The target was a pentapeptide repeat-containing protein from Microcystis.

Target sequence: MADPSDLMKAMRRDKNLMDADLSDADLRHADLRRAILRDADLSGANLSGANLSGAMLIRANLSGANLRDADLSGAHLRRANLSHADLSGADLSGADLSGANLEGTKMPEGWEFSVRDS

Starting minibinder sequence: SKAEYEQELIILLQQAKDDPKLFIEVMKQYLKDHEGKIDEDYHNILREAVKDAGKIPSAVREVTRRIKESFRRQ

In silico complex, binder last:
């Protein structure tokens, strides 16, 4: 369950969200462009329609997150945990998924052709 | 690994370079989390920029340059 202080930071678009506890947070349509979410816990969060373009999500926990229709273009998702996340309709153009855990992940159509080569 | 930490550092520097308050907040945490794991020269350069925001642009340029040179020598 999200830390109320961290949730408030995300909602006011504070870019420093390193190590934030945003588990199970309601972040639908949130503006998280270029946010620094390194090592953040977003497990089970609802990020449908959120703008995460260019966000730093290295080692972030997004397991079970709802990322339907989210904008993850250019996101840094190295070693992120996306297991069982729903990325249907998400934009992964230029995203870096090196080392990400994709077990059971619902990937958007055509994602292999849009992501950044390592 | 060292390469992973250096790749992460470049990204973090680019995200924070134009916002001194953000730079200071995230670099203090990064340097604490990676004490003993990154090159001591980078650590010292960045620590000085945390203490003196006027040094942020030169610190970002120098650390980025050194990391990119390190990758080319492999």
């Amino acid at each position: 369950m999200a830390d109320p202080s961290d949730l408030m930071k995300a909602m006011r678009r504070d870019k420093n969200l390193m190590d934030a506890d945003l588990s199970d947070a309601d972040l639908r349509h949130a503006d998280l462009r270029r946010a620094i979410l390194r090592d953040a816990d977003l497990s089970g969060a609802n990020l449908s329609g959120a703008n995460l373009s260019g966000a730093m999500l290295i080692r972030a926990n997004l397991s079970g997150a709802n990322l339907r229709d989210a904008d993850l273009s250019g996101a840094h998702l190295r070693r992120a945990n996306l297991s069982h996340a729903d990325l249907s309709g998400a934009d992964l153009s230029g995203a870096d998924l090196s080392g990400a855990n994709l077990e059971g992940t619902k990937m958007p159509e055509g994602w292999e052709f849009s992501v950044r080569d390592s | 690994s060292k390469a992973e930490y250096e790749q992460e550092l470049i990204i973090l520097l680019q995200q924070a370079k134009d916002d001194p308050k953000l730079f200071i907040e995230v670099m203090k945490q990064y340097l604490k989390d990676h004490e003993g794991k990154i090159d001591e020269d980078y650590h010292n350069i960045l620590r000085e920029a945390v203490k003196d925001a006027g040094k942020i642009p030169s610190a970002v340029r120098e650390v980025t340059r050194r990391i990119k040179e390190s990758f080319r020598r492999q």

All structures and effects on binding described here were computed rather than measured.

## Candidate 1: H34D

The first replacement was H34D, in the binder's second helix, where the histidine only grazed target R38. Once it was introduced, the predicted interaction weakened greatly, and the starting design was kept.

The variant could not be placed on the target with confidence. So light a contact does not explain the loss, although an aspartate between binder D33 and E35 may have crowded negative charges together and unsettled the helix.

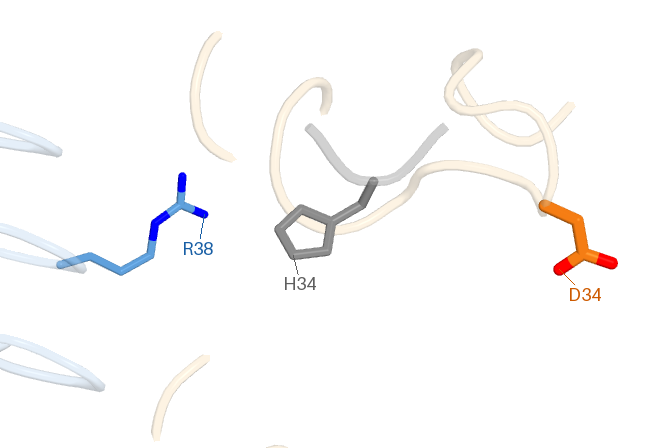
H34D laid onto the earlier pose near target R38, with the old side chain gray, the new one orange and the target residue blue. Each close-up shows one of several predicted models, with close polar atoms joined by dashes; the description keeps to bonds found in a majority of the models.

## Candidate 2: E8M and L22P

This candidate paired E8M in the first helix with L22P in the second. Binder E8 had lain against target R38, M56 and I58 and formed salt bridges with R38 and R59, while binder L22 had rested on target K15, N16 and I36. Upon these replacements, the complex was predicted to form far less readily, and neither was retained.

No reliable pose emerged. Methionine cannot form salt bridges and proline tends to disrupt helices, so either could have been responsible.

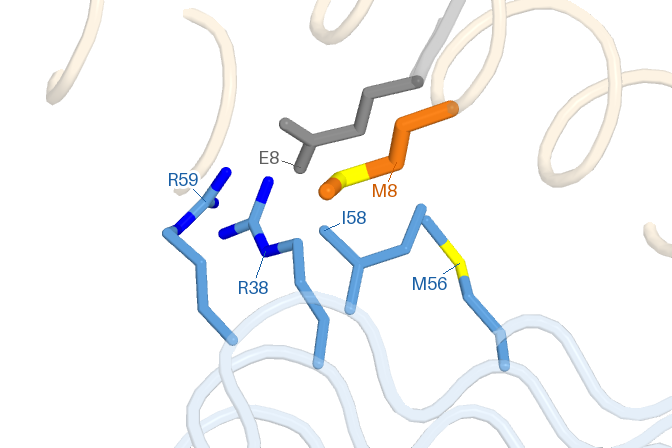
E8M laid onto the earlier pose, with target R38, M56, I58 and R59.

## Candidate 3: Q15M

Q15M replaced a first-helix glutamine that had hydrogen-bonded to the backbone of target R34 and G54 and to the R34 side chain, while leaning on R34 and I36. In the computational screen, it was predicted to strengthen binding, and this became the best design so far.

The methionine nestled against target R34, I36 and M56. Elsewhere, binder E8 lost its contact with target I58, binder Q14 its backbone hydrogen bond to target R34, and binder V26 its contact with target N16. A long, nonpolar side chain probably suited this partly hydrophobic patch well enough to outweigh the losses.

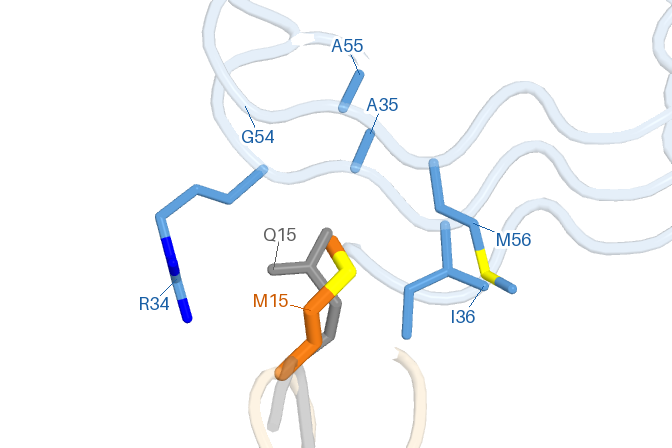
Q15M among target R34, I36, G54 and M56.

## Candidate 4: E25D

E25D shortened a second-helix side chain that had hydrogen-bonded to target N16. With it applied, predicted binding was roughly maintained, and the best design so far kept its glutamate.

The aspartate only brushed N16, which suggested that the glutamate's hydrogen bond had contributed little. Such bonds often bring small gains because water can supply them too.

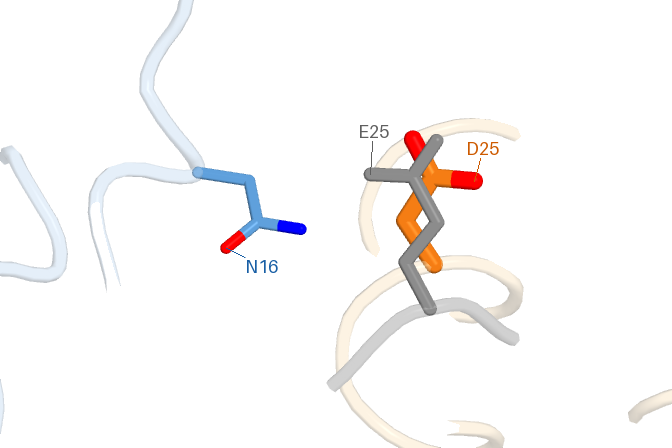
E25D beside target N16.

## Candidate 5: V26Y

V26Y put an aromatic ring in the second helix, where valine had sat against target M18. When it was introduced, the modelled complex was much weaker, and valine stayed.

The variant had no dependable placement on the target. A plausible reading is that this position needed a compact, nonpolar side chain and had no room for tyrosine.

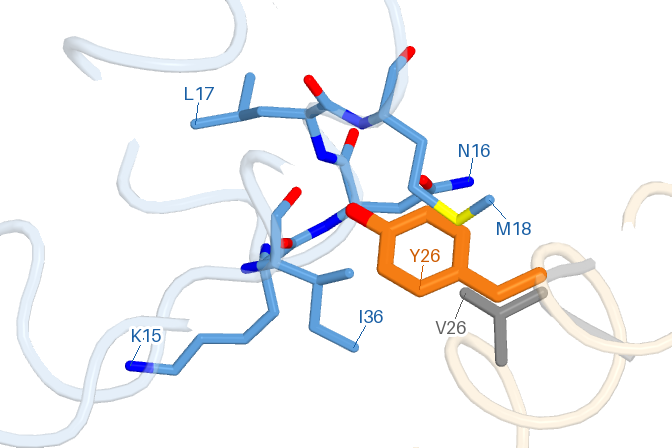
V26Y laid onto the earlier pose, with target N16, M18 and I36.

## Candidate 6: A16V and E25S

A16V changed a first-helix alanine with no steady target contact, and E25S changed the glutamate bonded to target N16. Compared with the best design so far, the pair produced tighter predicted binding, and both were carried forward with Q15M.

Binder V16 lightly touched target I36, and S25 hydrogen-bonded to target N16, including through backbone. Binder V26 regained its contact with N16, Q29 gained a hydrogen bond to the backbone of target M18, and binder D33 came near the like-charged target D19. The small serine may have let the second helix settle closer, but neither replacement was tested alone.

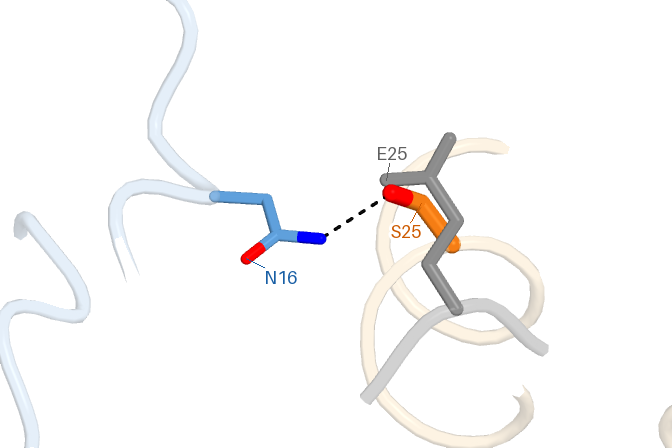
E25S beside target N16.

## Candidate 7: L12F and L22E

L12F altered a first-helix leucine that had pressed against target I36 and M56, and L22E altered the one resting on target K15, N16 and I36. Once both were introduced, the computed interaction weakened sharply, so the leucines remained.

No trustworthy pose was found. The rigid phenyl ring may have fitted poorly, or the glutamate may have paid a price for bringing charge against I36; the two effects could not be separated.

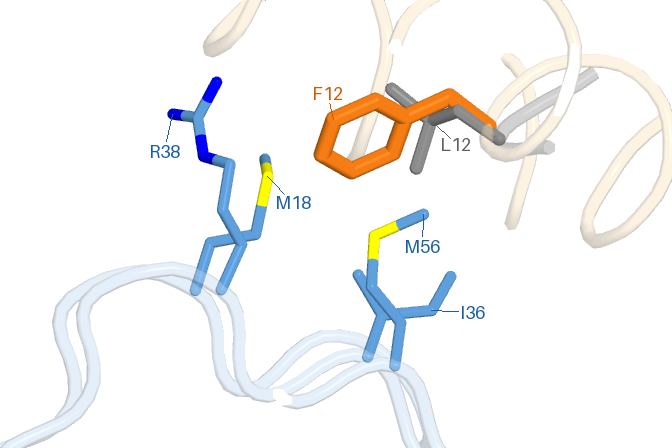
L12F with target M18, I36, R38 and M56.

## Candidate 8: L22F

L22F enlarged the binder leucine that lay on target K15, N16 and I36 while keeping it hydrophobic. Upon this replacement, the complex was expected to form less readily, and the candidate was set aside.

Phenylalanine met the same target residues, so the contacts alone did not explain the decline. Leucine's smaller, branched shape perhaps matched the surface better than a flat ring did.

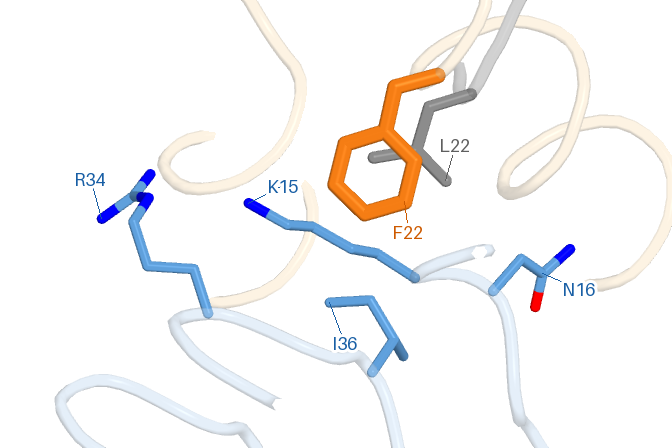
L22F with target K15, N16, R34 and I36.

## Candidate 9: M15K and D33E

M15K and D33E were applied together. In the best design so far, binder M15 lay against target R34 and M56, while second-helix D33 formed a salt bridge with target R38 and sat near target D19. The screen predicted that the pair would weaken binding severely, and both were dropped.

Binder K15 touched target I36 and hydrogen-bonded to the backbone of G54, whereas binder E33 lost the salt bridge but stayed near the like charge. Along the first helix, Q7 lost its hydrogen bond to target R78, and E8 gave up its packing on R38 and exchanged its salt bridge to R59 for one to R79. Binder I11 and V16 gained contacts with target I58 and I36, respectively. A charge at position 15 may have shifted the helix, though D33E could share the blame.

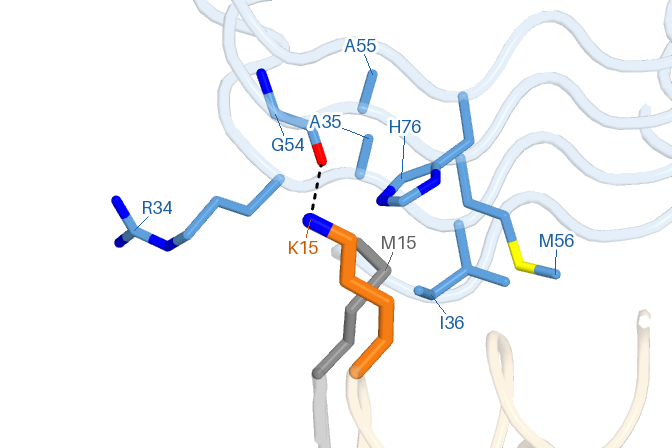
M15K among target R34, I36, G54 and M56.

## Candidate 10: E4R

E4R reversed the charge of a residue early in the first helix that had formed a salt bridge with target R79. With it applied, predicted binding was reduced, and glutamate was kept.

The binder adopted a different pose, in which R4 made no lasting target contact. Repulsion from the target's arginine-rich surface was a likely cause.

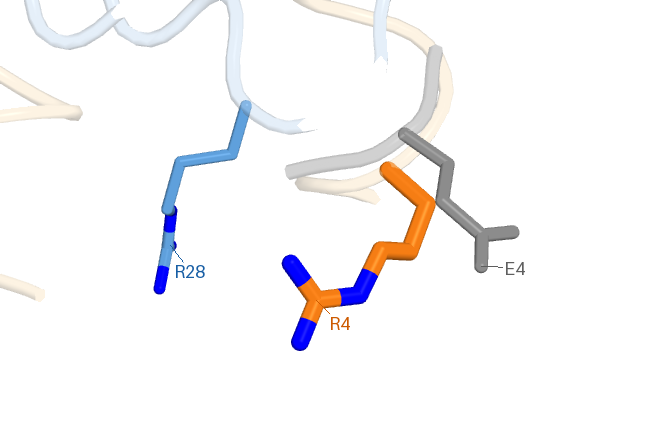
E4R with the old binder laid onto the new pose, showing target R28.

## Candidate 11: M15V

M15V put a short, branched side chain where the binder's methionine had reached target R34 and M56. When it was introduced, the predicted complex was far weaker, so methionine stayed.

Valine lay against target I36 instead. Binder E8 lost both its packing and its salt bridge with target R38 and paired with R79, while binder I11 and V16 picked up target I58 and I36. The resemblance to candidate 9 suggested that position 15 needed reach as well as nonpolar character to keep the helix seated.

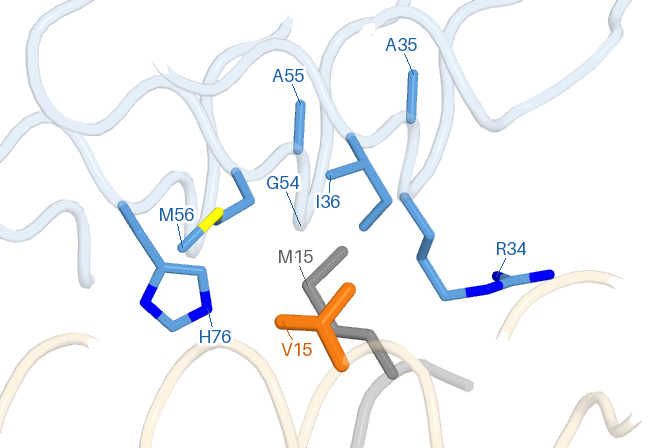
M15V among target R34, I36, G54 and M56.

## Candidate 12: V26Q and Y30F

V26Q and Y30F both fell in the second helix, where valine had fitted against target N16 and M18 and tyrosine had skimmed target M18 and R38. Compared with the best design so far, they produced much looser modelled binding, and neither was adopted.

The binder's position on the target was uncertain. A longer, polar residue at position 26 was a reasonable suspect, given V26Y, but removal of the tyrosine hydroxyl could not be ruled out.

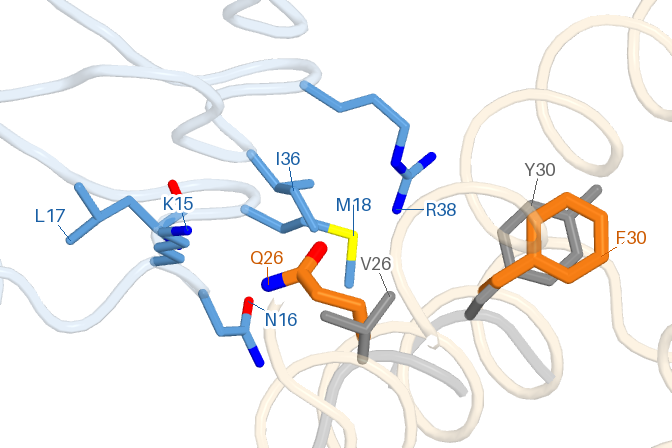
V26Q and Y30F laid onto the earlier pose, with target N16, M18, I36 and R38.

## Candidate 13: D33L

D33L removed the binder charge that had paired with target R38 while lying close to target D19. Once it was introduced, the predicted interaction persisted essentially unaltered, and the best design so far kept aspartate.

Leucine made only glancing contact with D19, and binder Y30 now leaned on R38. Losing an attraction and a repulsion together, with a little added packing, may have left the balance even.

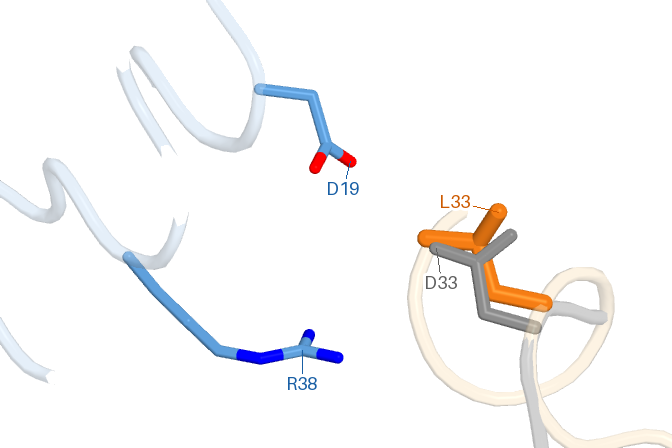
D33L with target D19 and R38.

## Candidate 14: V26E

V26E placed an acid where the binder's valine had contacted target N16 and M18. Upon this replacement, the complex was predicted to form much less readily, and valine again remained.

No convincing pose was obtained. Burying a carboxylate against methionine would be costly, and tyrosine, glutamine and glutamate were all larger and more polar than valine, consistent with a snug, nonpolar site.

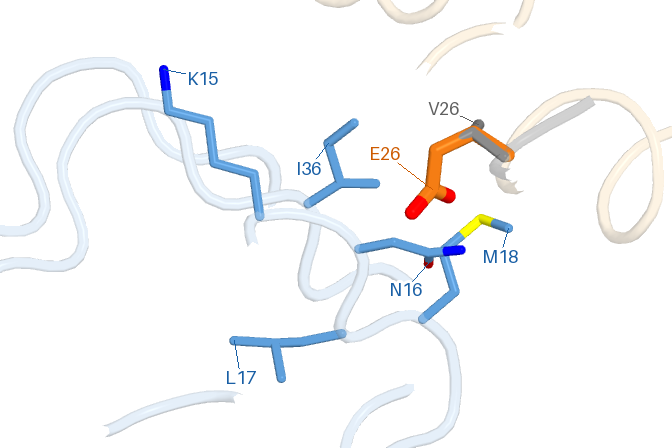
V26E laid onto the earlier pose, with target N16, M18 and I36.

## Candidate 15: L12M, S25Q and H34V

This candidate combined L12M, S25Q and H34V. Binder L12 had rested on target I36 and M56, S25 had hydrogen-bonded to target N16, and H34 had scarcely reached target R38. In the screen, the combination was predicted to strengthen binding, and all three replacements entered the best design so far.

M12 kept the leucine's partners, Q25 both bonded to and lay against N16, and V34 remained at the fringe of R38. Binder Y30 gained packing on R38, while M15 lost target M56 and Q29 lost its bond to the backbone of target M18. Flexible methionine may have fitted the hydrophobic patch better, but no single replacement could be credited.

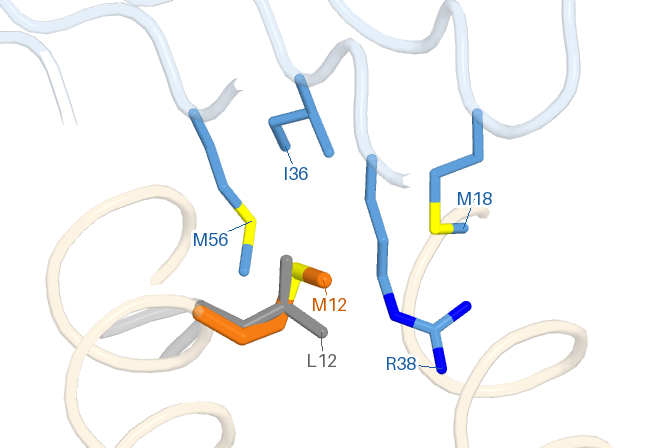
L12M with target M18, I36, R38 and M56.

## Candidate 16: Q25S

Q25S restored serine where the binder's glutamine had bonded to and pressed on target N16. With it applied, computed binding was about the same, and glutamine was retained.

Serine still hydrogen-bonded to N16. Binder E4 gained packing on target R79, M15 recovered target M56, and Q29 regained its bond to the backbone of target M18. This implied that the preceding gain had come mainly from L12M, H34V or both.

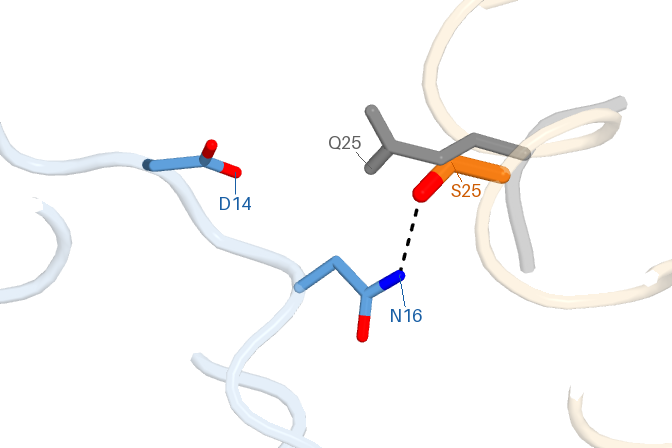
Q25S with target D14 and N16.

## Candidate 17: E8Y

E8Y replaced the first-helix glutamate that had lain against target R38 and I58 and formed salt bridges with R38 and R59. When it was introduced, the modelled complex was far weaker, and the replacement was discarded.

The binder moved to another pose, where tyrosine had no consistent target contact. The acid had probably anchored the helix at those arginines, which an uncharged side chain could not do as well.

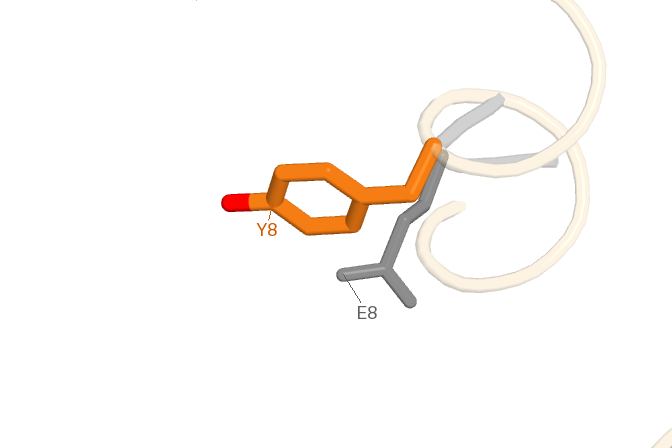
E8Y with the old binder laid onto the new pose and no target residue near enough to draw.

## The resulting design and what the predictions favored

The best design overall was candidate 15, which differed from the start by L12M, Q15M, A16V, E25Q and H34V. Its predicted binding was far better than that of the starting design, and its interface was modelled with confidence.

Final sequence: SKAEYEQELIIMLQMVKDDPKLFIQVMKQYLKDVEGKIDEDYHNILREAVKDAGKIPSAVREVTRRIKESFRRQ

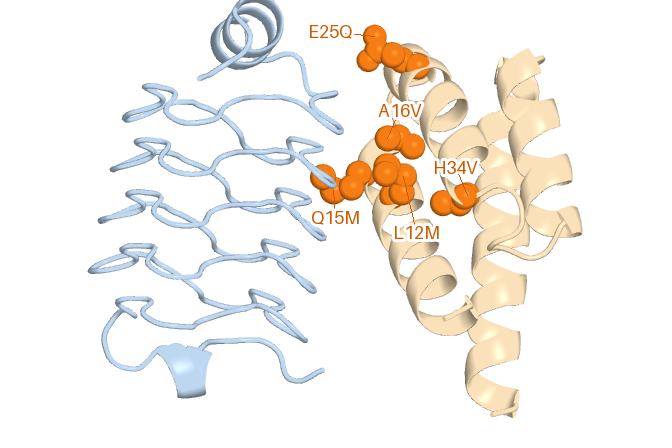
The whole final complex, with the target pale blue, the binder pale orange and side chains that differ from the start as orange spheres.

The predictions favored two helices laid across the target's loops, with acids facing its arginines and nonpolar side chains covering its hydrophobic patch. In the first helix, E4 paired with target R79 and E8 with target R38 and R59, while Q7 hydrogen-bonded to target R78. Binder I11, M12 and M15 covered the surface around target I36 and M56, and position 15 fared best with a long, flexible, nonpolar side chain.

In the second helix, the predictions favored leucine at position 22, against target K15, N16 and I36, and compact valine at 26, against target N16 and M18. Binder Q29 contacted target M18 and D19, and Y30 lay on target R38, though neither was varied alone. Position 25 accepted several polar residues beside target N16, position 33 took aspartate or leucine, and position 34 took histidine or valine.

The changes to avoid, by these predictions, were reversing the charge at position 4, removing the acid at 8, shortening the side chain at 15, placing an aromatic ring at 22, adding bulk or charge at 26, and putting aspartate at 34. Phenylalanine at 12, lysine at 15, and proline or glutamate at 22 were also suspect, but each appeared only alongside another replacement.